A binder for this site on a cyclophilin-like domain-containing protein from Enterobacterales had to cover exposed aromatic and aliphatic side chains while accommodating the charged and polar groups among them. Burying the first kind is generally favorable, whereas burying the second is costly unless they find partners.

The target sequence was: MKKSGLSLLLMANFVFPVNANVAAAQTNGENLMTIKMTIDRQSYTVELADNSAAKALIKQLPLTLTMEELNGNEKFADLMHPLPTSPTTPGIIHKGDVMLYGRETLVLFYATFHTTYRYTPIGRVVAADLLPEAVGHGGITVNFSKMK

The starting design, a helical minibinder of 80 residues, was: QDVADLSDDELEALMEILQQALQIIDAMARAVNKRKQQKQQKGDDDDEEEEDEELDALQEGRFMIAQMIQKVKEELKARQ

Folding the sequences together gives this model.
């Protein structure tokens, strides 16, 4: 059963621009929802959480942080400008998780373990398998920047 | 500044105290989390905000101690 061609064209055109925007977001979504993390000469993609903290972090980039070691599983540094928070209890931290403690402490995790602490999710490092070797056990300098 | 004024023996003793403080903080955090879980199991209308604030305070202490441990390690290494 056919409906009027004009009505179908209008619905298709409306759906097509929305689909085009979704398709463009899929092709460029990594640029909007991802950032670059650089340690020494190694670059990583960080997939950001869809929250106000991650969006506010993007506005502060580029950042160069001297991150301190804690507990053999995480690096941390305080941001100069606090972020909005939505703390959760993740239960399990995964290697490559990037979290916010409080309003200002950015935490890069390089091990998988159970936690009782609360964090605001920020993102997750893509392909984090070799991250422990890249960060080592001491303090590190980490650059966060927008994707080009 | 303060760690530079300490002797090697005082720095080692401070390191032991800081490491014990981390263990105590972790034990306190487990205890607070257990109280939170017990409130959830009872189905009480009790506000869990106190436990969340306690855990946040313990974690702040944890990060402060980590920064001091780093300073002690750097000072001991510099004296070698």
């Amino acid at each position: 059963m056919k409906k009027s061609g004009l009505s179908l064209l209008l619905m298709a055109n409306f759906v097509f621009p929305v689909n085009a925007n979704v398709a463009a977001a899929q092709t460029n979504g990594e640029n909007l929802m991802t950032i670059k993390m650089t340690i020494d000469r190694q670059s990583y993609t960080v997939e950001l959480a869809d929250n106000s903290a991650a969006k506010a972090l993007i506005k502060q980039l580029p950042l160069t942080l001297t991150m301190e070691e804690l507990n053999g599983n995480e690096k941390f540094a305080d941001l100069m400008h606090p972020l909005p928070t939505s703390p959760t209890t993740p239960g399990i931290i995964h290697k490559g998780d990037v979290m916010l403690y409080g309003r200002e402490t950015l935490v890069l995790f390089y091990a998988t373990f159970h936690t009782t602490y609360r964090y605001t999710p920020i993102g997750r490092v893509v392909a984090a398998d070799l991250l422990p070797e890249a960060v080592g056990h001491g303090g590190i300098t980490v650059n966060f920047s927008k994707m080009k | 500044q303060d760690v530079a004024d300490l002797s090697d023996d005082e720095l080692e003793a401070l390191m032991e105290i800081l490491q014990q403080a981390l263990q105590i903080i972790d034990a306190m955090a487990r205890a607070v989390n257990k109280r939170k879980q017990q409130k959830q199991q009872k189905g009480d209308d009790d506000d869990e905000e106190e436990e969340d604030e306690e855990l946040d305070a313990l974690q702040e202490g944890r990060f402060m101690i980590a920064q001091m441990i780093q300073k002690v390690k750097e000072e001991l290494k510099a004296r070698q």

Every structure and effect described here came from computational prediction and assessment of the interface, with nothing measured. Each mutant was made from, and compared with, the baseline, meaning the best binder up to that point.

## Positions 52 and 55

Together, p.Asp52Gln and p.Leu55Ile in helix 2 increased predicted affinity. Ile55 rested against target Thr116 and Tyr117, which leucine had only grazed, while residue 52 stayed at the fringe of target Arg118. A closer fit against this loop may have helped, though the pair did not isolate either replacement. Both entered the baseline.

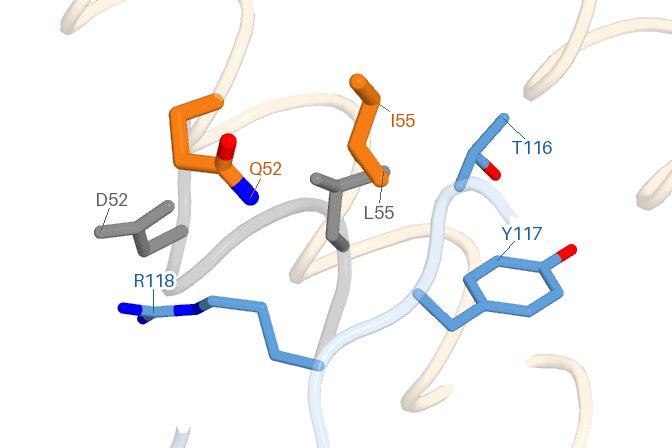
The replacements p.Asp52Gln and p.Leu55Ile, with old side chains gray, new ones orange, and target Thr116, Tyr117 and Arg118 blue. The close-ups each come from a single predicted structure, whose polar contacts are dashed; the discussion ignores those that don't recur across predictions.

## Isoleucine at 67

Predicted binding was essentially unchanged by p.Gln67Ile in helix 2. A hydrogen bond to target Asp78 gave way to nonpolar contact with target Phe76, apparently an even trade. The baseline kept glutamine.

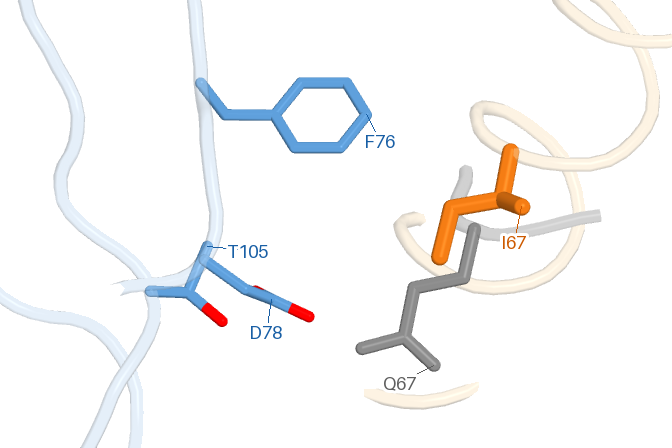
The p.Gln67Ile site with target Phe76, Asp78 and Thr105.

## Alanine at 33

In helix 1, p.Asn33Ala was expected to reduce affinity and was dropped. Both side chains lay against target Thr116, so the contacts offered no clear explanation.

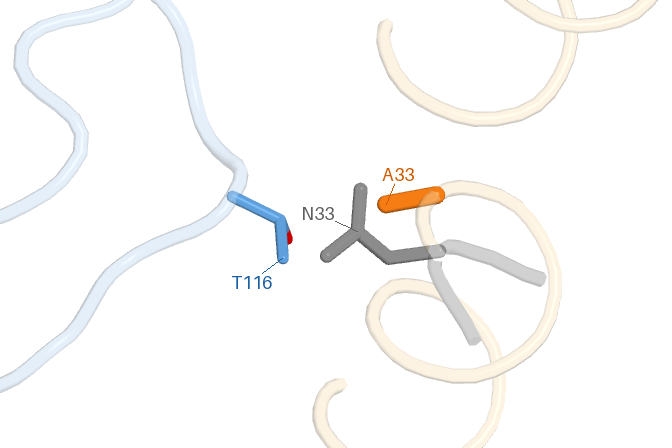
The p.Asn33Ala site with target Thr116.

## Lysine at 67

With p.Gln67Lys, predicted binding was stronger. The hydrogen bond to target Asp78 became a salt bridge, and lysine also hydrogen-bonded to target Thr105. A long, positively charged side chain probably suited this acidic part of the target's strands. Lys67 was carried forward.

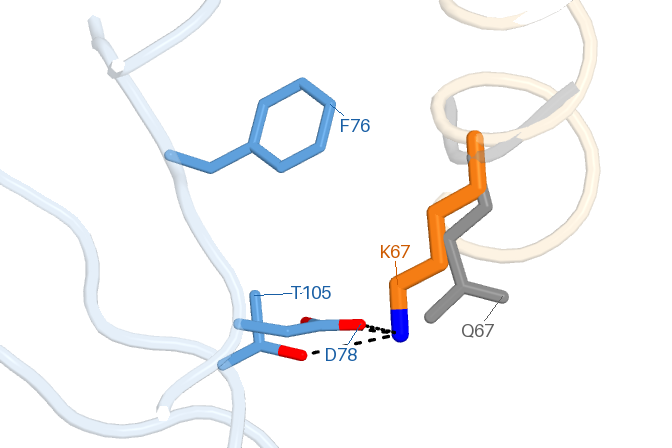
A view of p.Gln67Lys beside target Phe76, Asp78 and Thr105.

## Serine at 67

Predicted affinity decreased sharply with p.Lys67Ser. Serine, presumably too short, lost the links to target Asp78 and Thr105 and only brushed target Glu68 and Phe76. Binder Phe63 also lost contact with target Tyr119. Lysine stayed.

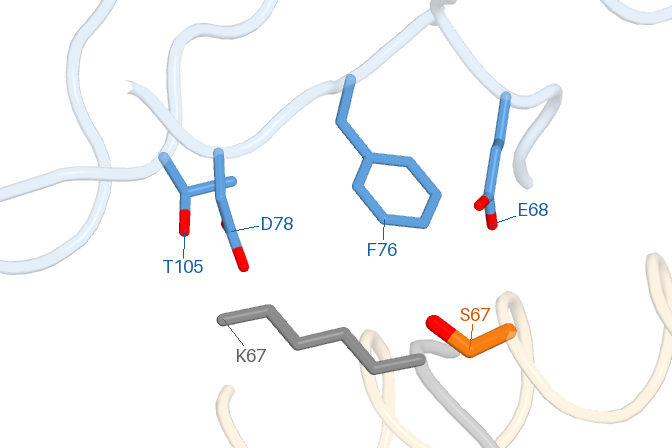
A view of p.Lys67Ser with target Glu68, Phe76, Asp78 and Thr105.

## Methionine at 59

The predicted effect of p.Gln59Met in helix 2 was strongly negative. Methionine still lay against target Tyr101 and Tyr117 and added Tyr119, but could not reproduce glutamine's hydrogen bond to the backbone of target Arg118. Binder Leu22 and Lys67 also lost their respective contacts with target Leu70 and Thr105. Extra nonpolar contact seemingly could not substitute for the amide, and Gln59 remained.

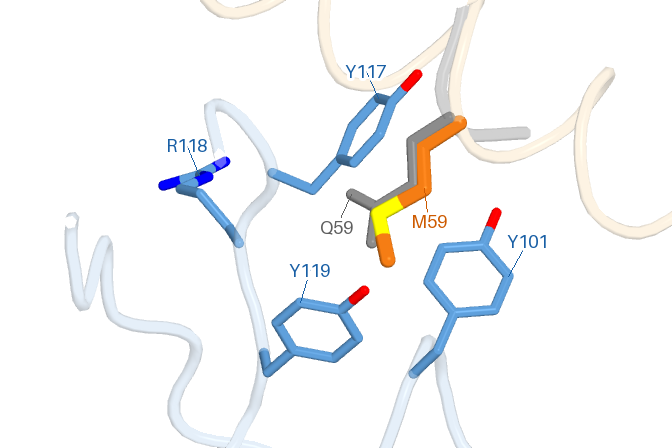
The p.Gln59Met site among target Tyr101, Tyr117, Arg118 and Tyr119.

## Tyrosine at 30

The helix 1 replacement p.Arg30Tyr had a neutral predicted effect and was not kept. Arginine had scarcely reached target Thr116, and tyrosine found no lasting partner, so little changed at the interface.

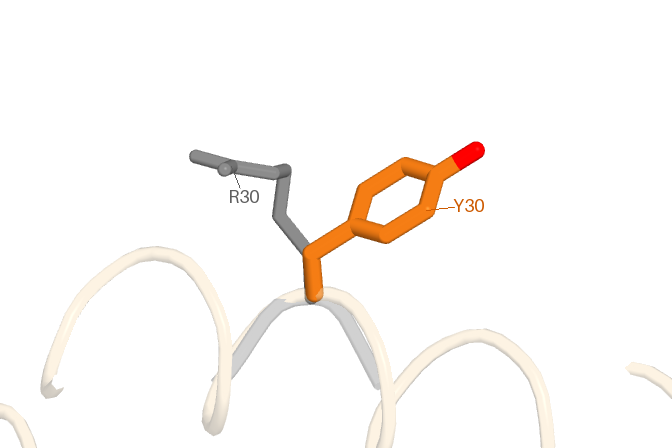
The p.Arg30Tyr site, with the old binder superimposed on the new pose.

## Glutamine at 55

Predicted affinity held steady with p.Ile55Gln. Isoleucine had leaned on target Tyr117, whereas glutamine lay against target Thr116 and hydrogen-bonded to it. The loop appeared to accept either kind of contact, and Ile55 stayed.

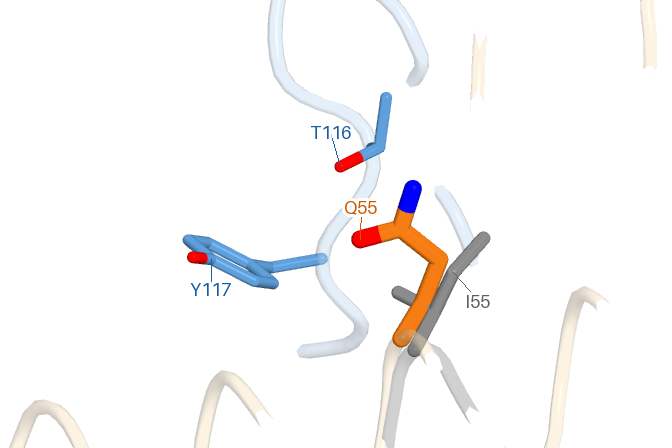
A view of p.Ile55Gln beside target Thr116 and Tyr117.

## Lysine at 60

Reversing a helix 2 charge with p.Glu60Lys left predicted binding about the same. Either side chain only skimmed target Tyr101, suggesting that charge mattered little here. The baseline was unchanged.

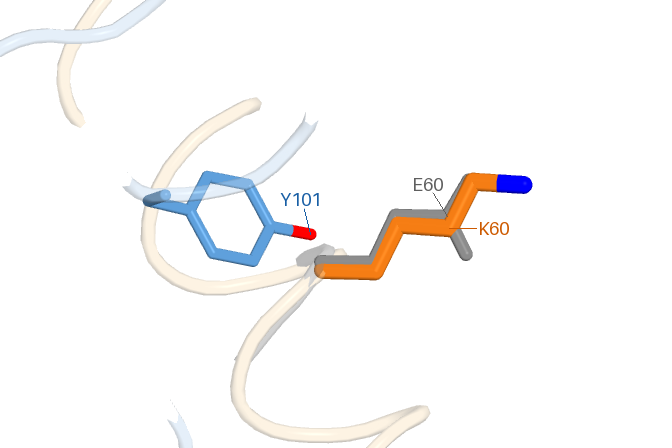
The p.Glu60Lys site with target Tyr101.

## Aspartate at 52

The reversion p.Gln52Asp made no appreciable difference to predicted affinity, so Gln52 remained. Both residues rested against target Arg118. Elsewhere, binder Asp56 and Gln59 gained hydrogen bonds to target Tyr101 and Tyr119 respectively, while binder Phe63 parted from target Tyr119 and binder Lys67 lost its bond to target Thr105. The result suggested that the first mutant owed more to position 55.

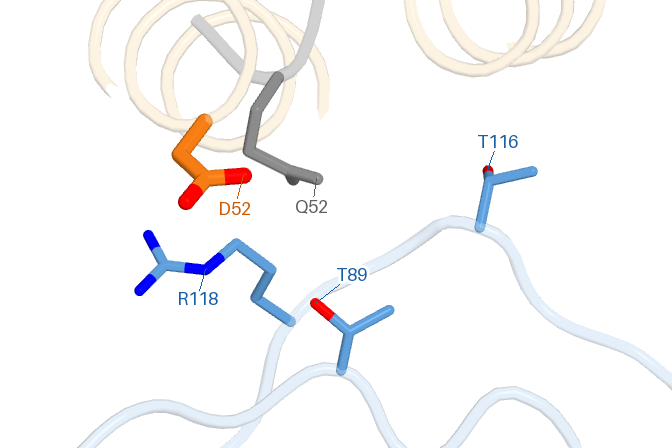
A view of p.Gln52Asp with target Thr89, Thr116 and Arg118.

## Tyrosine at 62

In helix 2, p.Arg62Tyr was expected to enhance affinity. Tyrosine kept arginine's contacts with target Leu70 and Tyr117 and, in place of a salt bridge to target Glu74, nestled against target Asn71 and Glu74, hydrogen-bonding to both. Binder Gln23 and Asp26 also gained hydrogen bonds to target Asn71, and binder Gln70 met target Phe76, although binder Phe63 left target Leu70. A ring tipped with a hydroxyl plausibly matched this partly nonpolar, partly polar patch. Tyr62 joined the baseline.

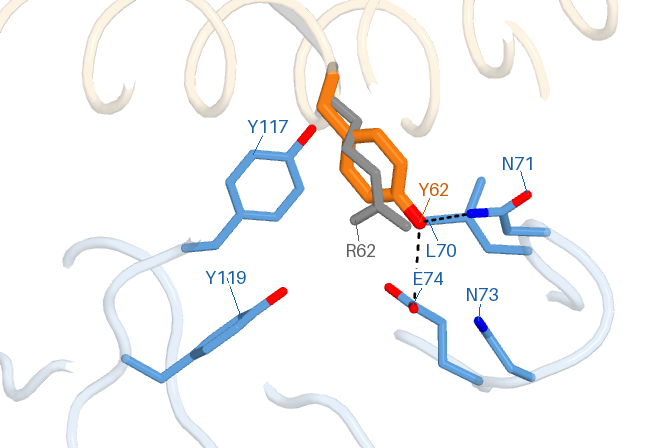
The p.Arg62Tyr site among target Leu70, Asn71, Glu74 and Tyr117.

## Positions 70 and 73

Combining p.Gln70Ala and p.Lys73Arg in helix 2 left predicted affinity level. Residue 70 switched from target Phe76 to Glu68, and residue 73 exchanged a salt bridge with target Glu68 for contact with target Glu69, including a hydrogen bond to its backbone. These shifts may have balanced out, and neither replacement was kept.

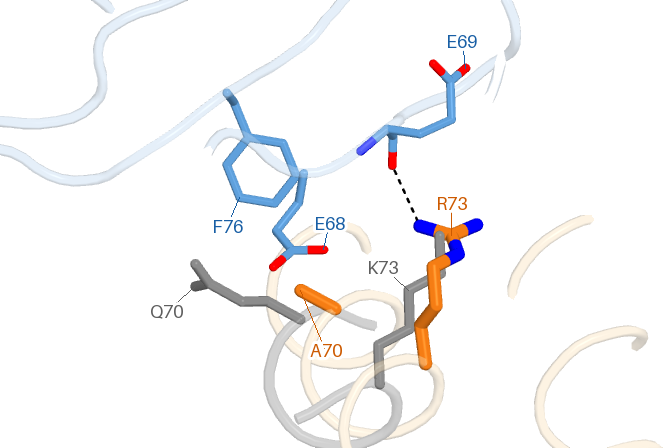
The p.Gln70Ala and p.Lys73Arg sites with target Glu68, Glu69 and Phe76.

## Positions 59 and 63

Predicted binding was far weaker with p.Gln59Ser and p.Phe63Asp, which were discarded. The mutant could not be placed reliably on the target, leaving its contacts unknown. In the baseline, Gln59 had bonded to the backbone of target Arg118, and Phe63 had sat among target Tyr101, Thr105, Val107 and Tyr119. Shortening the first, putting a charge on the largely nonpolar patch under the second, or both could have been responsible.

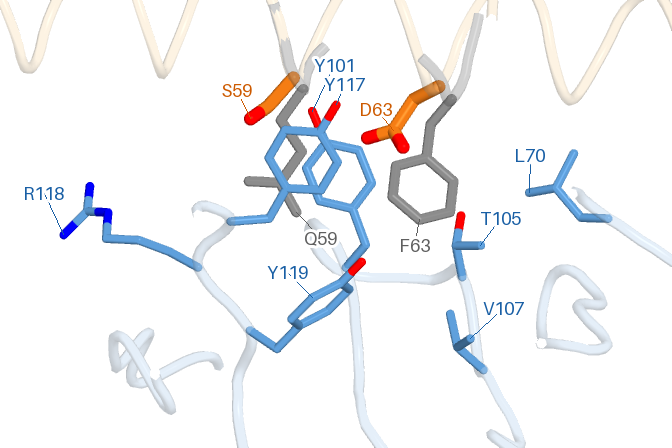
The p.Gln59Ser and p.Phe63Asp mutant overlaid on the earlier pose, with target Tyr101, Val107, Tyr117, Arg118 and Tyr119.

## Asparagine at 62

With p.Tyr62Asn, predicted affinity decreased. Asparagine still hydrogen-bonded to target Asn71 and touched target Tyr117, but no longer reached target Leu70 or Glu74. Binder Gln23 and Asp26 lost their hydrogen bonds to the target, and the binder's own Glu74 came near the like-charged target Glu68. The smaller polar group apparently could not span the patch, so Tyr62 stayed.

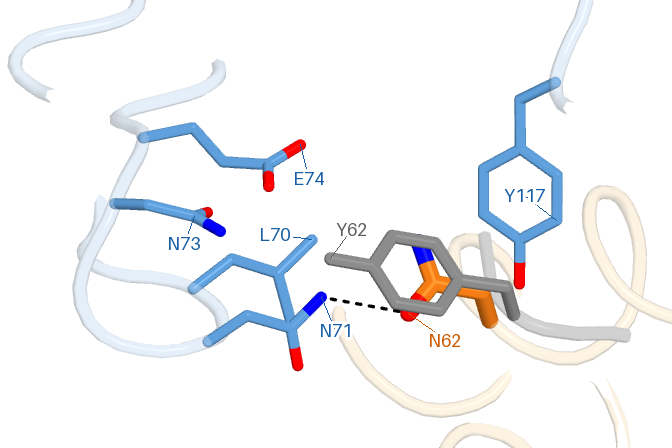
A view of p.Tyr62Asn among target Leu70, Asn71, Glu74 and Tyr117.

## Alanine at 48

The predicted effect of p.Glu48Ala was neutral. Neither side chain at this helix 2 position made sustained contact with the target, and the baseline stood.

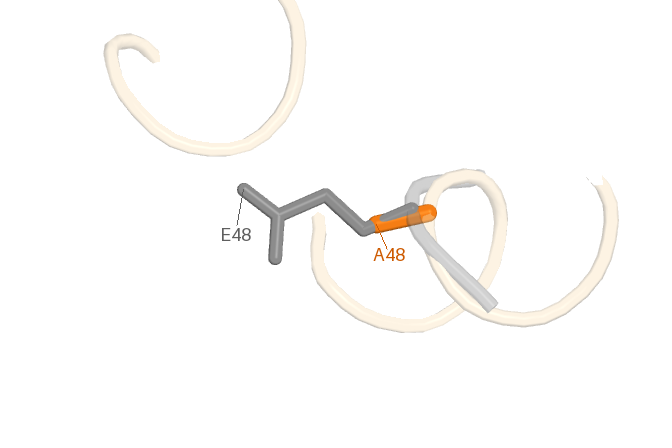
The p.Glu48Ala site, with no target residue near enough to draw.

## Positions 63 and 66

The pair p.Phe63Ala and p.Ala66Gln was expected to reduce affinity greatly and was not adopted. No dependable bound arrangement emerged. Removing the ring may have uncovered the patch around target Tyr101 and Val107, while glutamine may have crowded target Leu70 and Phe76, where alanine had fitted. The two effects could not be separated.

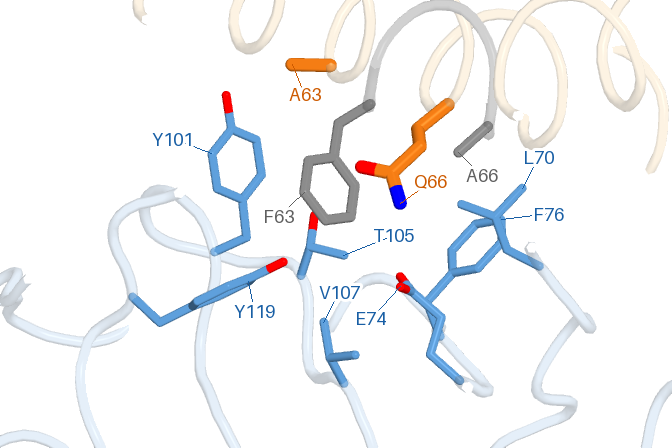
The p.Phe63Ala and p.Ala66Gln sites with target Leu70, Phe76, Tyr101, Val107 and Tyr119.

## Positions 23 and 67

Predicted binding was weaker with p.Gln23Leu and p.Lys67Leu. In helix 1, Leu23 lost the hydrogen bond to target Asn71. Leu67 gave up salt bridges to target Asp78 and Glu104 and the bond to target Thr105, only grazing target Phe76 and Asp78. Either polar loss could have contributed, and neither replacement was kept.

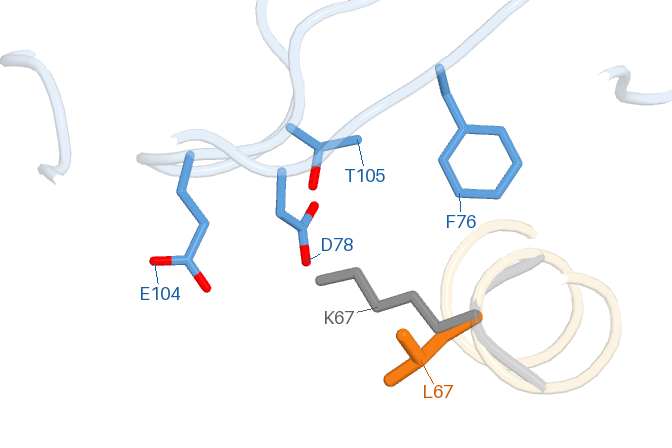
A view of p.Lys67Leu with target Phe76, Asp78, Glu104 and Thr105.

## What the predictions favored

The best design carried p.Asp52Gln, p.Leu55Ile, p.Arg62Tyr and p.Gln67Lys, and its predicted binding was far stronger than the starting design's, with a confidently modelled interface.

Its sequence was: QDVADLSDDELEALMEILQQALQIIDAMARAVNKRKQQKQQKGDDDDEEEEQEEIDALQEGYFMIAKMIQKVKEELKARQ

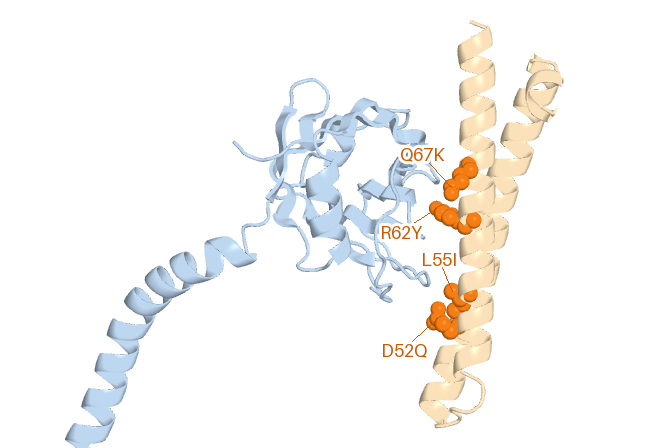
The final complex, with the target pale blue, the binder pale orange, and side chains that differ from the start as orange spheres.

The predictions favored an interface centered on binder helix 2: glutamine at 59 to bond with the target's loop backbone, tyrosine at 62 to span target Leu70, Asn71 and Glu74, and lysine at 67 to reach target Asp78 and Glu104. An aromatic ring at 63 and a small residue at 66 also appeared useful, though both were tested only in double mutants. Helix 1 added hydrogen bonds from Gln23 and Asp26, and asparagine was preferred over alanine at 33.

Binder position 55 accepted isoleucine or glutamine, and 30, 48, 52, 60, 70 and 73 tolerated the replacements tried. The predictions argued against losing the amide at 59, shrinking 62, or removing the positive charge at 67, and, less certainly, against a small or acidic residue at 63 or added bulk at 66.